The target, transcription-repair coupling factor from Archaeoglobi (possibly a single domain of it), had the sequence: MKIIQNVIEEAKEGDKILITFPDLYSFYSVFSWLNQVFGDFFWILWTDAAVERVNHLGKKYNFPRNGEAIVIASEKDCFFLRVIERLELEEIRRLNSLLPENRLILSFGINFLNFYGRDLSRVIDSLIEIENGILITAIVGKAPEELKTFHDFQIDVMRSEDSFIAYHNYVAKLTFSMKGGVTILSDSLDLR

The starting design, a 63-residue minibinder, had the sequence: MPKFDDSEVIEINLEEAVPGDGEEAEEKRTEIFRELIREFYKNNGEYLKENRRIFRDWLRSLL

Structure prediction before any mutation:
Amino acid sequence: MKIIQNVIEEAKEGDKILITFPDLYSFYSVFSWLNQVFGDFFWILWTDAAVERVNHLGKKYNFPRNGEAIVIASEKDCFFLRVIERLELEEIRRLNSLLPENRLILSFGINFLNFYGRDLSRVIDSLIEIENGILITAIVGKAPEELKTFHDFQIDVMRSEDSFIAYHNYVAKLTFSMKGGVTILSDSLDLR
Amino acid sequence: MPKFDDSEVIEINLEEAVPGDGEEAEEKRTEIFRELIREFYKNNGEYLKENRRIFRDWLRSLL
């Protein structure tokens, strides 16, 4: 947990953090912890699939309980976040003007756009323009390659394969560039 | 799609570098992390801005 918390603590406004998860449980466990540490997120929820998953987590795990959201390309009710605005993809250029300053912005479900054959280029262009906060893009599954290119930090949460580390079912791998190469840091995660 | 050259990969396992589960071990891991991130911003501040600008210009050329 500390490696993810440390990235967020050291991030600067305008930084972009990509976090991938192998399953919805690890997403919940990480972000429920980060919510305790940093307070409520400002959410961006992409498509019905993201809203449905957040509703499921709220019902099953009582997380999220609080926070604000912009919902994009969905008309589904969001039961556990206060929706301040709904946008269609055609309106994505309005996104940056609706975001709060000095907040952690949690984007969830952007990969579902690609599943429906939708063009990510306008979406990514709008995300790159976010300068007034720290953008955290969270993906359960595989991240589109276009997302990896513009993020400052990439964190891969993975299930551990080592049976001798019974208390550590997950590993976080942070990838970032340093002078002369790419640096990979890893640490065990105790998600429960 | 623009690609940016990476000529060397350095892997550091923080648990192996600083073994243990205590508060002292976690503080040492945090200090190693902070030193690496400080070096990242020192060496890559202008590089990252330029790479992001090049990537954004490429994306906008597709729109």

The site combined an exposed strand edge with neighbouring helices. Binder residues 8–14 paired with target V182, I184 and S186 through backbone hydrogen bonds. The binder's long helix ran from the target's N-terminal helix, across F153 and F176, to the helix bearing S121–E129. All structures and effects on binding described here were computed by a model, not measured in the laboratory. Each variant was made from, and compared with, the best design so far, termed the reference.

The variant combining L36N and N44G was a far better predicted binder than the start and became the reference. In the binder helix, N36 kept the leucine's contact with target L185 and also reached F176. G44 gave up a hydrogen bond to the target S177 backbone and most of its contact with M178. Further along, binder Y47, L48 and R52 gained contacts with target M178, D152 and F150, respectively. Removing a side chain may have let the helix settle differently, but neither mutation was tested alone.

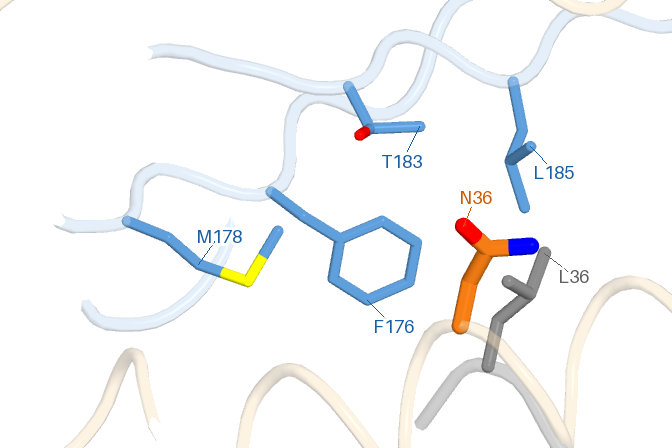
L36N beside target F176, M178, T183 and L185, with the old side chain in gray, the new one in orange and target residues in blue. The close-ups each come from a single predicted structure, whose polar contacts are dashed; the description keeps to bonds found in a majority of the models.

Together, E11M, I37L and R56P were expected to hurt severely. In the reference, binder E11 lay against target I184, binder I37 against target E10, F153 and F176, and binder R56 formed salt bridges with target D125 and E129. The variant could not be placed reliably, so its contacts were unknown. Proline removes the charge and tends to break helices, making R56P a plausible but unproven cause.

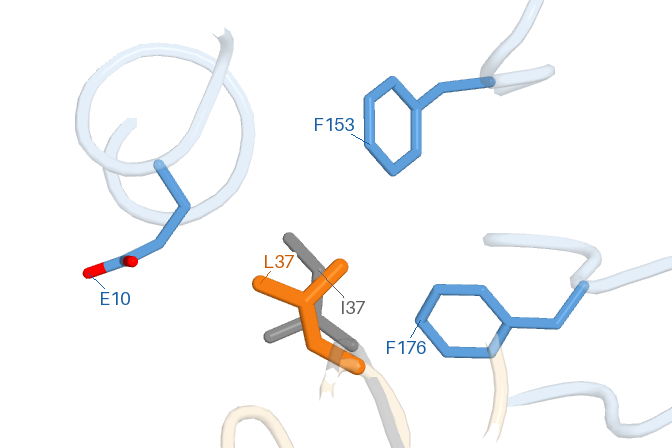
I37L with target E10, F153 and F176.

Combining L14P, F40Y and L59F gave a much poorer predicted binder. Proline has no amide hydrogen, and loop position 14 lost its backbone hydrogen bond with target S186. Both aromatic replacements added contacts: Y40 hydrogen-bonded to target D152, and F59 reached target L120. The loss at the end of the strand pairing offered the simplest explanation, although the bulk of F59 could not be excluded.

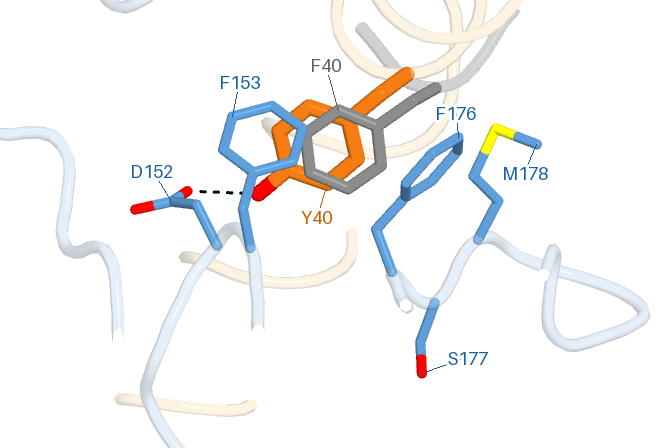
F40Y among target D152, F153, F176, S177 and M178.

The variant carrying M1I, F4M and D5A was a poorer predicted binder. In the binder's N-terminal loop, M1 had rested on target E145 and E146, F4 had met target T149 and S177, and D5 had hydrogen-bonded to the target G180 backbone. None of the replacements held a stable contact, suggesting that this loop contributed to the interface.

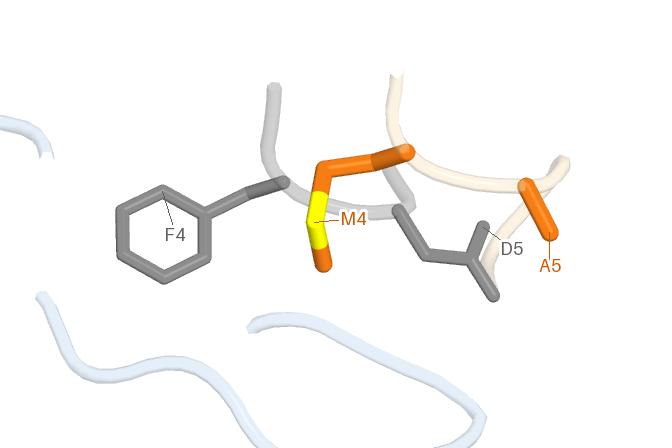
D5A and F4M, with the old binder superimposed on the new pose.

R52K alone left predicted binding essentially unchanged, and the reference was retained. Lysine preserved the salt bridge with target D152 and the hydrogen bond to the target F150 backbone, while losing contact with I128. Either cation appeared adequate at this helix position.

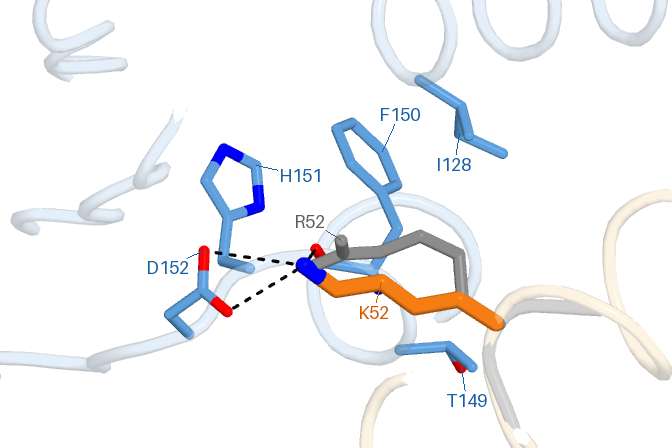
R52K near target I128, F150 and D152.

The single mutation S7G was expected to help and was carried forward. The loop serine had hydrogen-bonded to the backbone of target G180, whereas glycine only grazed G180 and G181. The contacts did not explain the gain, though glycine may have eased the backbone turn into the binder strand.

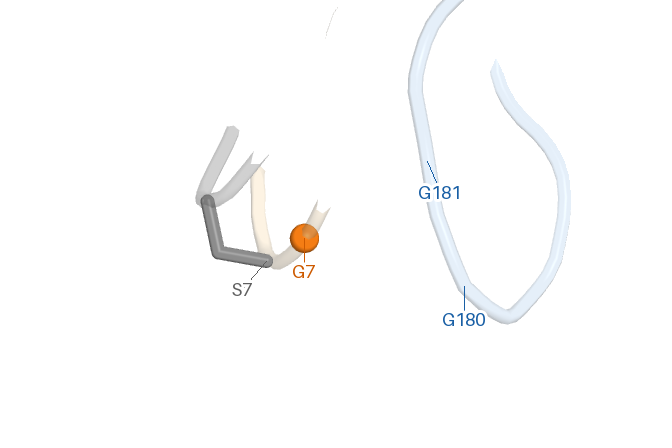
S7G next to target G180 and G181.

With R60K, predicted binding stayed about level, and the mutation was not kept. Near the helix end, arginine had formed a salt bridge with target D125, while lysine found no lasting partner. That bridge therefore seemed dispensable.

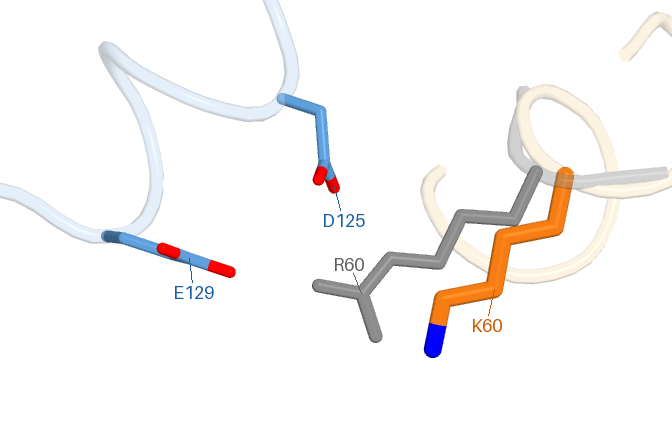
R60K with target D125 and E129.

Pairing M1K with F40Y was expected neither to help nor to hurt, so the reference stood. Binder K1 formed a salt bridge with target E146, and Y40 added a hydrogen bond to target D152 while staying against F153 and F176. These extra polar contacts brought no net benefit, perhaps because they replaced interactions with water. The result also argued against F40Y alone having caused the earlier large decline.

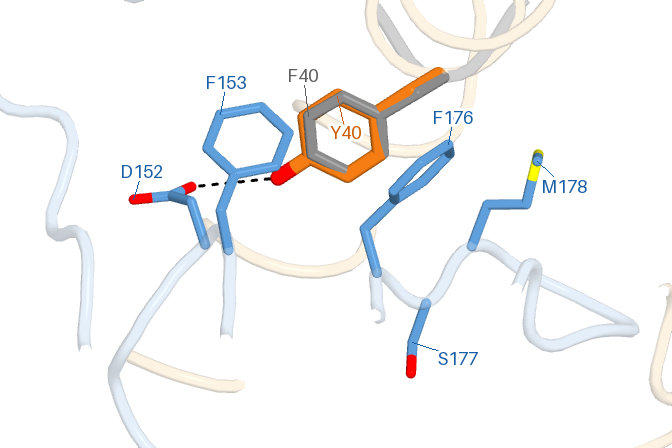
F40Y beside target D152, F153 and F176.

F33I, L48M and R52K together produced a better predicted binder, which became the reference. Binder F33 had spanned target I3, N6, V7, E10, L174 and L185, whereas the smaller I33 met only target K2, I3 and N6. Nearby, binder L14 gained contact with target I3, and binder R34 exchanged a salt bridge with target E10 for a hydrogen bond to N6. M48 only brushed the target where leucine had lain against D152, and K52 retained the salt bridge to that aspartate. Since R52K had been neutral alone, the gain probably arose at position 33 or 48, possibly through repacking against the target's N-terminal helix.

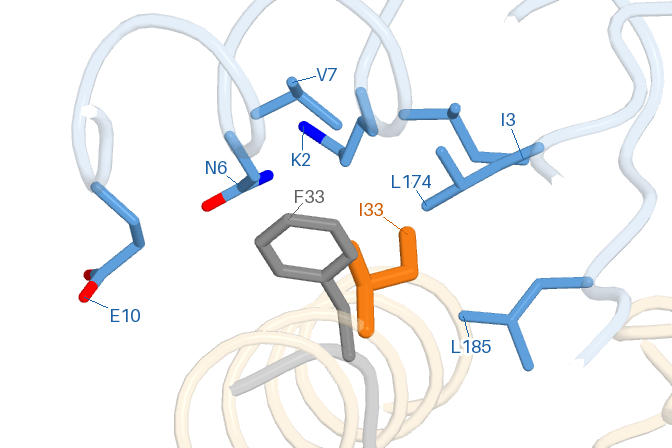
F33I among target K2, I3, N6, V7, E10, L174 and L185.

Introducing K52G and L59V was expected to hurt. Glycine abolished the salt bridge with target D152 and most of the contact with F150, while the shorter valine scarcely reached target S121 and I124. Both residues also favor helices less than those they replaced, so lost contacts and a less stable helix could each have contributed.

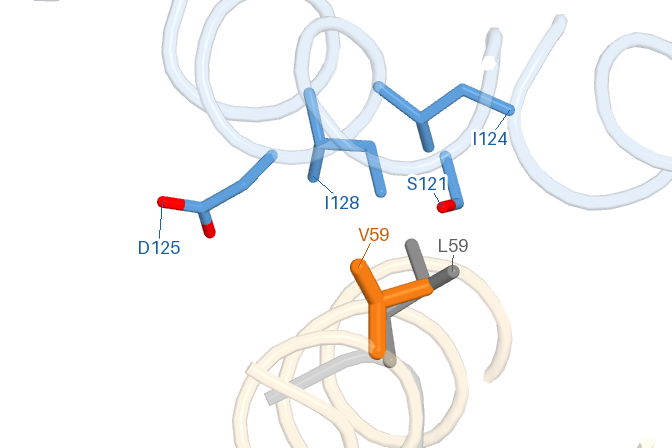
L59V facing target S121, I124, D125 and I128.

Y41F by itself yielded a far poorer predicted binder. The phenylalanine ring still lay against target E10, D15 and F153, but the hydrogen bonds to target D15 and the E10 backbone disappeared, as did contact with target K12. Because only a hydroxyl had been removed, these bonds appeared to be an important anchor for the middle of the binder helix.

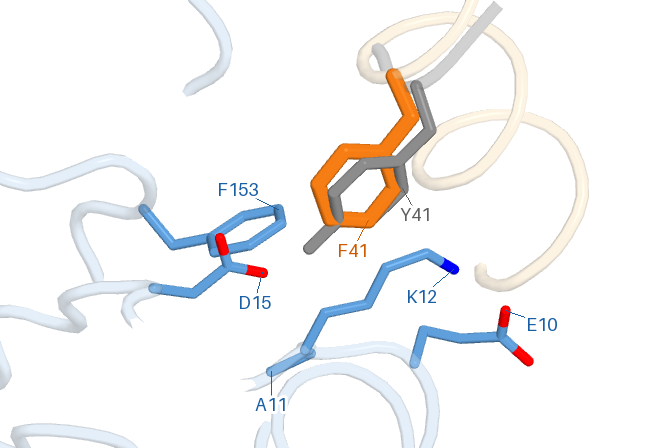
Y41F with target E10, A11, K12, D15 and F153.

The combination of M1H and N36I was expected to hurt greatly. Binder M1 had touched target E145 and E146, and binder N36 had touched target L185, but the variant gave no dependable structure of the complex for comparison. A preference for a small polar residue at position 36 would fit both this result and the earlier one with L36N, although neither variant isolated that position.

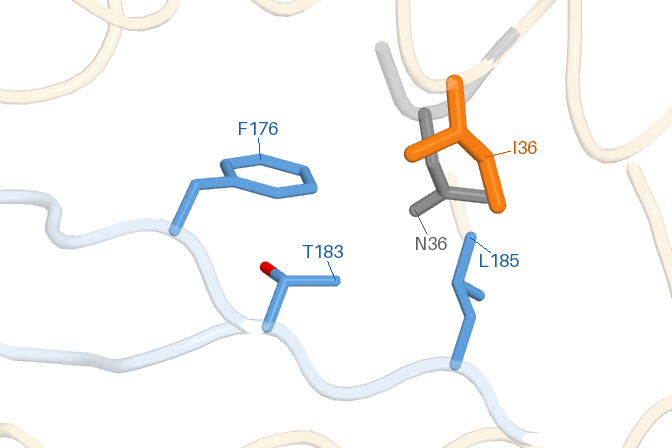
N36I near target F176, T183 and L185.

The variant with D6E and N51R was a better predicted binder and took over as the reference. Loop position 6 remained at the fringe of target G180 and G181 with either acid. In the helix, N51 had made no consistent contact, whereas the longer arginine lay against target T149 and hydrogen-bonded to its backbone and to target S177. This added reach was the likelier source of the gain, though the mutations were not separated.

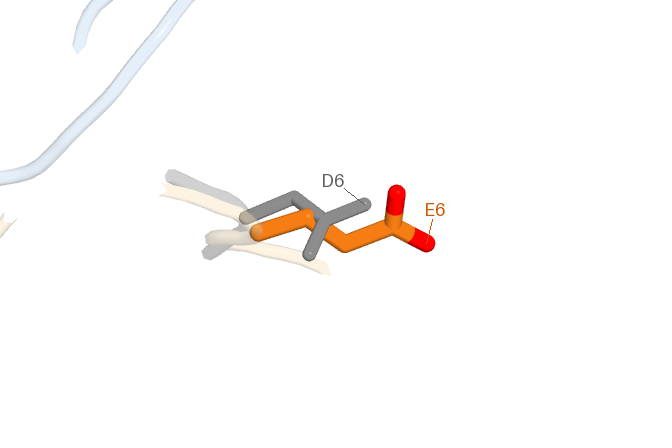
D6E in the binder.

I12W with L59N made little difference to predicted binding, and neither was adopted. W12 kept the backbone pairing with target I184 and S186 and the contact with L185, consistent with a strand held mainly by its main chain. N59 stayed against target S121 and I124 and hydrogen-bonded to the S121 backbone, suggesting that this position need not be hydrophobic.

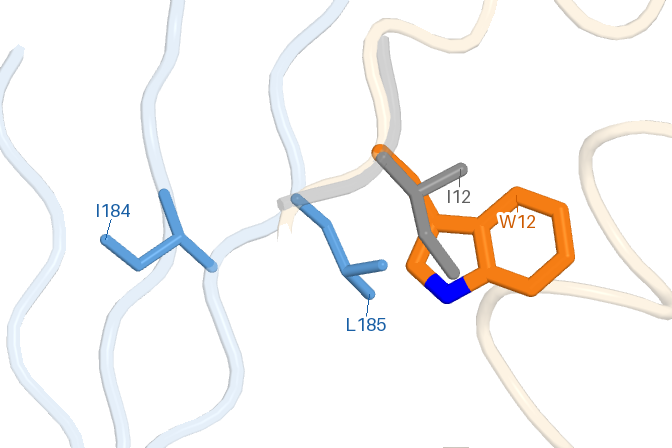
I12W beside target I184 and L185.

A variant bearing D5E and E8K was a comparable predicted binder and did not replace the reference. Binder E5 lost the aspartate's contacts with target S177 and V182, at no evident net cost. Binder K8 retained the backbone hydrogen bonds with target G180 and V182, which do not directly depend on side-chain charge.

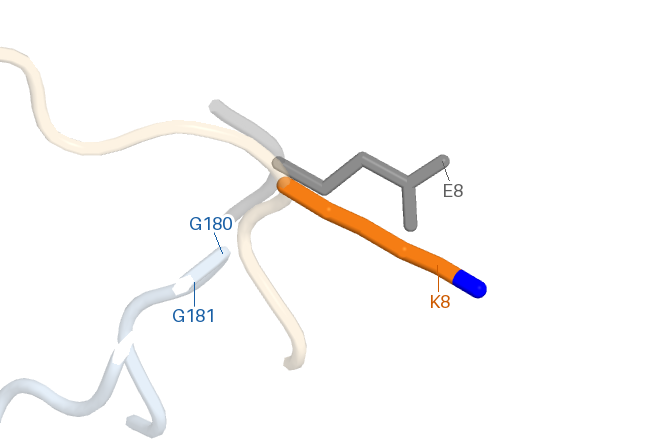
E8K next to target G180 and G181.

The best design overall carried D6E, S7G, F33I, L36N, N44G, L48M, N51R and R52K. It was a far better predicted binder than the start, with a confidently modelled interface.

Its sequence was: MPKFDEGEVIEINLEEAVPGDGEEAEEKRTEIIRENIREFYKNGGEYMKERKRIFRDWLRSLL

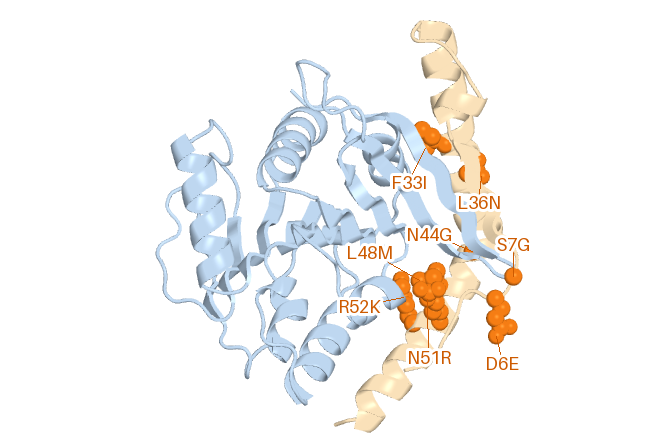
The whole final complex, with the target in pale blue, the binder in pale orange and side chains that differ from the start as orange spheres.

Overall, the predictions favored a binder that paired its backbone at positions 8–14 with target G180–S186 and laid a helix across the adjoining surface. The clearest side-chain requirement was tyrosine at 41, bonding to target D15 and the E10 backbone. Beside it, binder I37 and an aromatic ring at 40 covered target F153. Lysine or arginine served at 52, opposite target D152, and binder R56 paired with the acidic target residues D125 and E129. Glycine was favored at 7, as were, in combination with other mutations, isoleucine at 33, asparagine at 36, glycine at 44 and arginine at 51. Positions 8, 12 and 60 tolerated the substitutions tried. The predictions argued most directly against removing the hydroxyl of binder Y41. On the weaker evidence of combined mutations, they also disfavored proline at 14 or 56, isoleucine at 36, shortening 52 and 59 together, and replacing binder M1, F4 and D5 at once.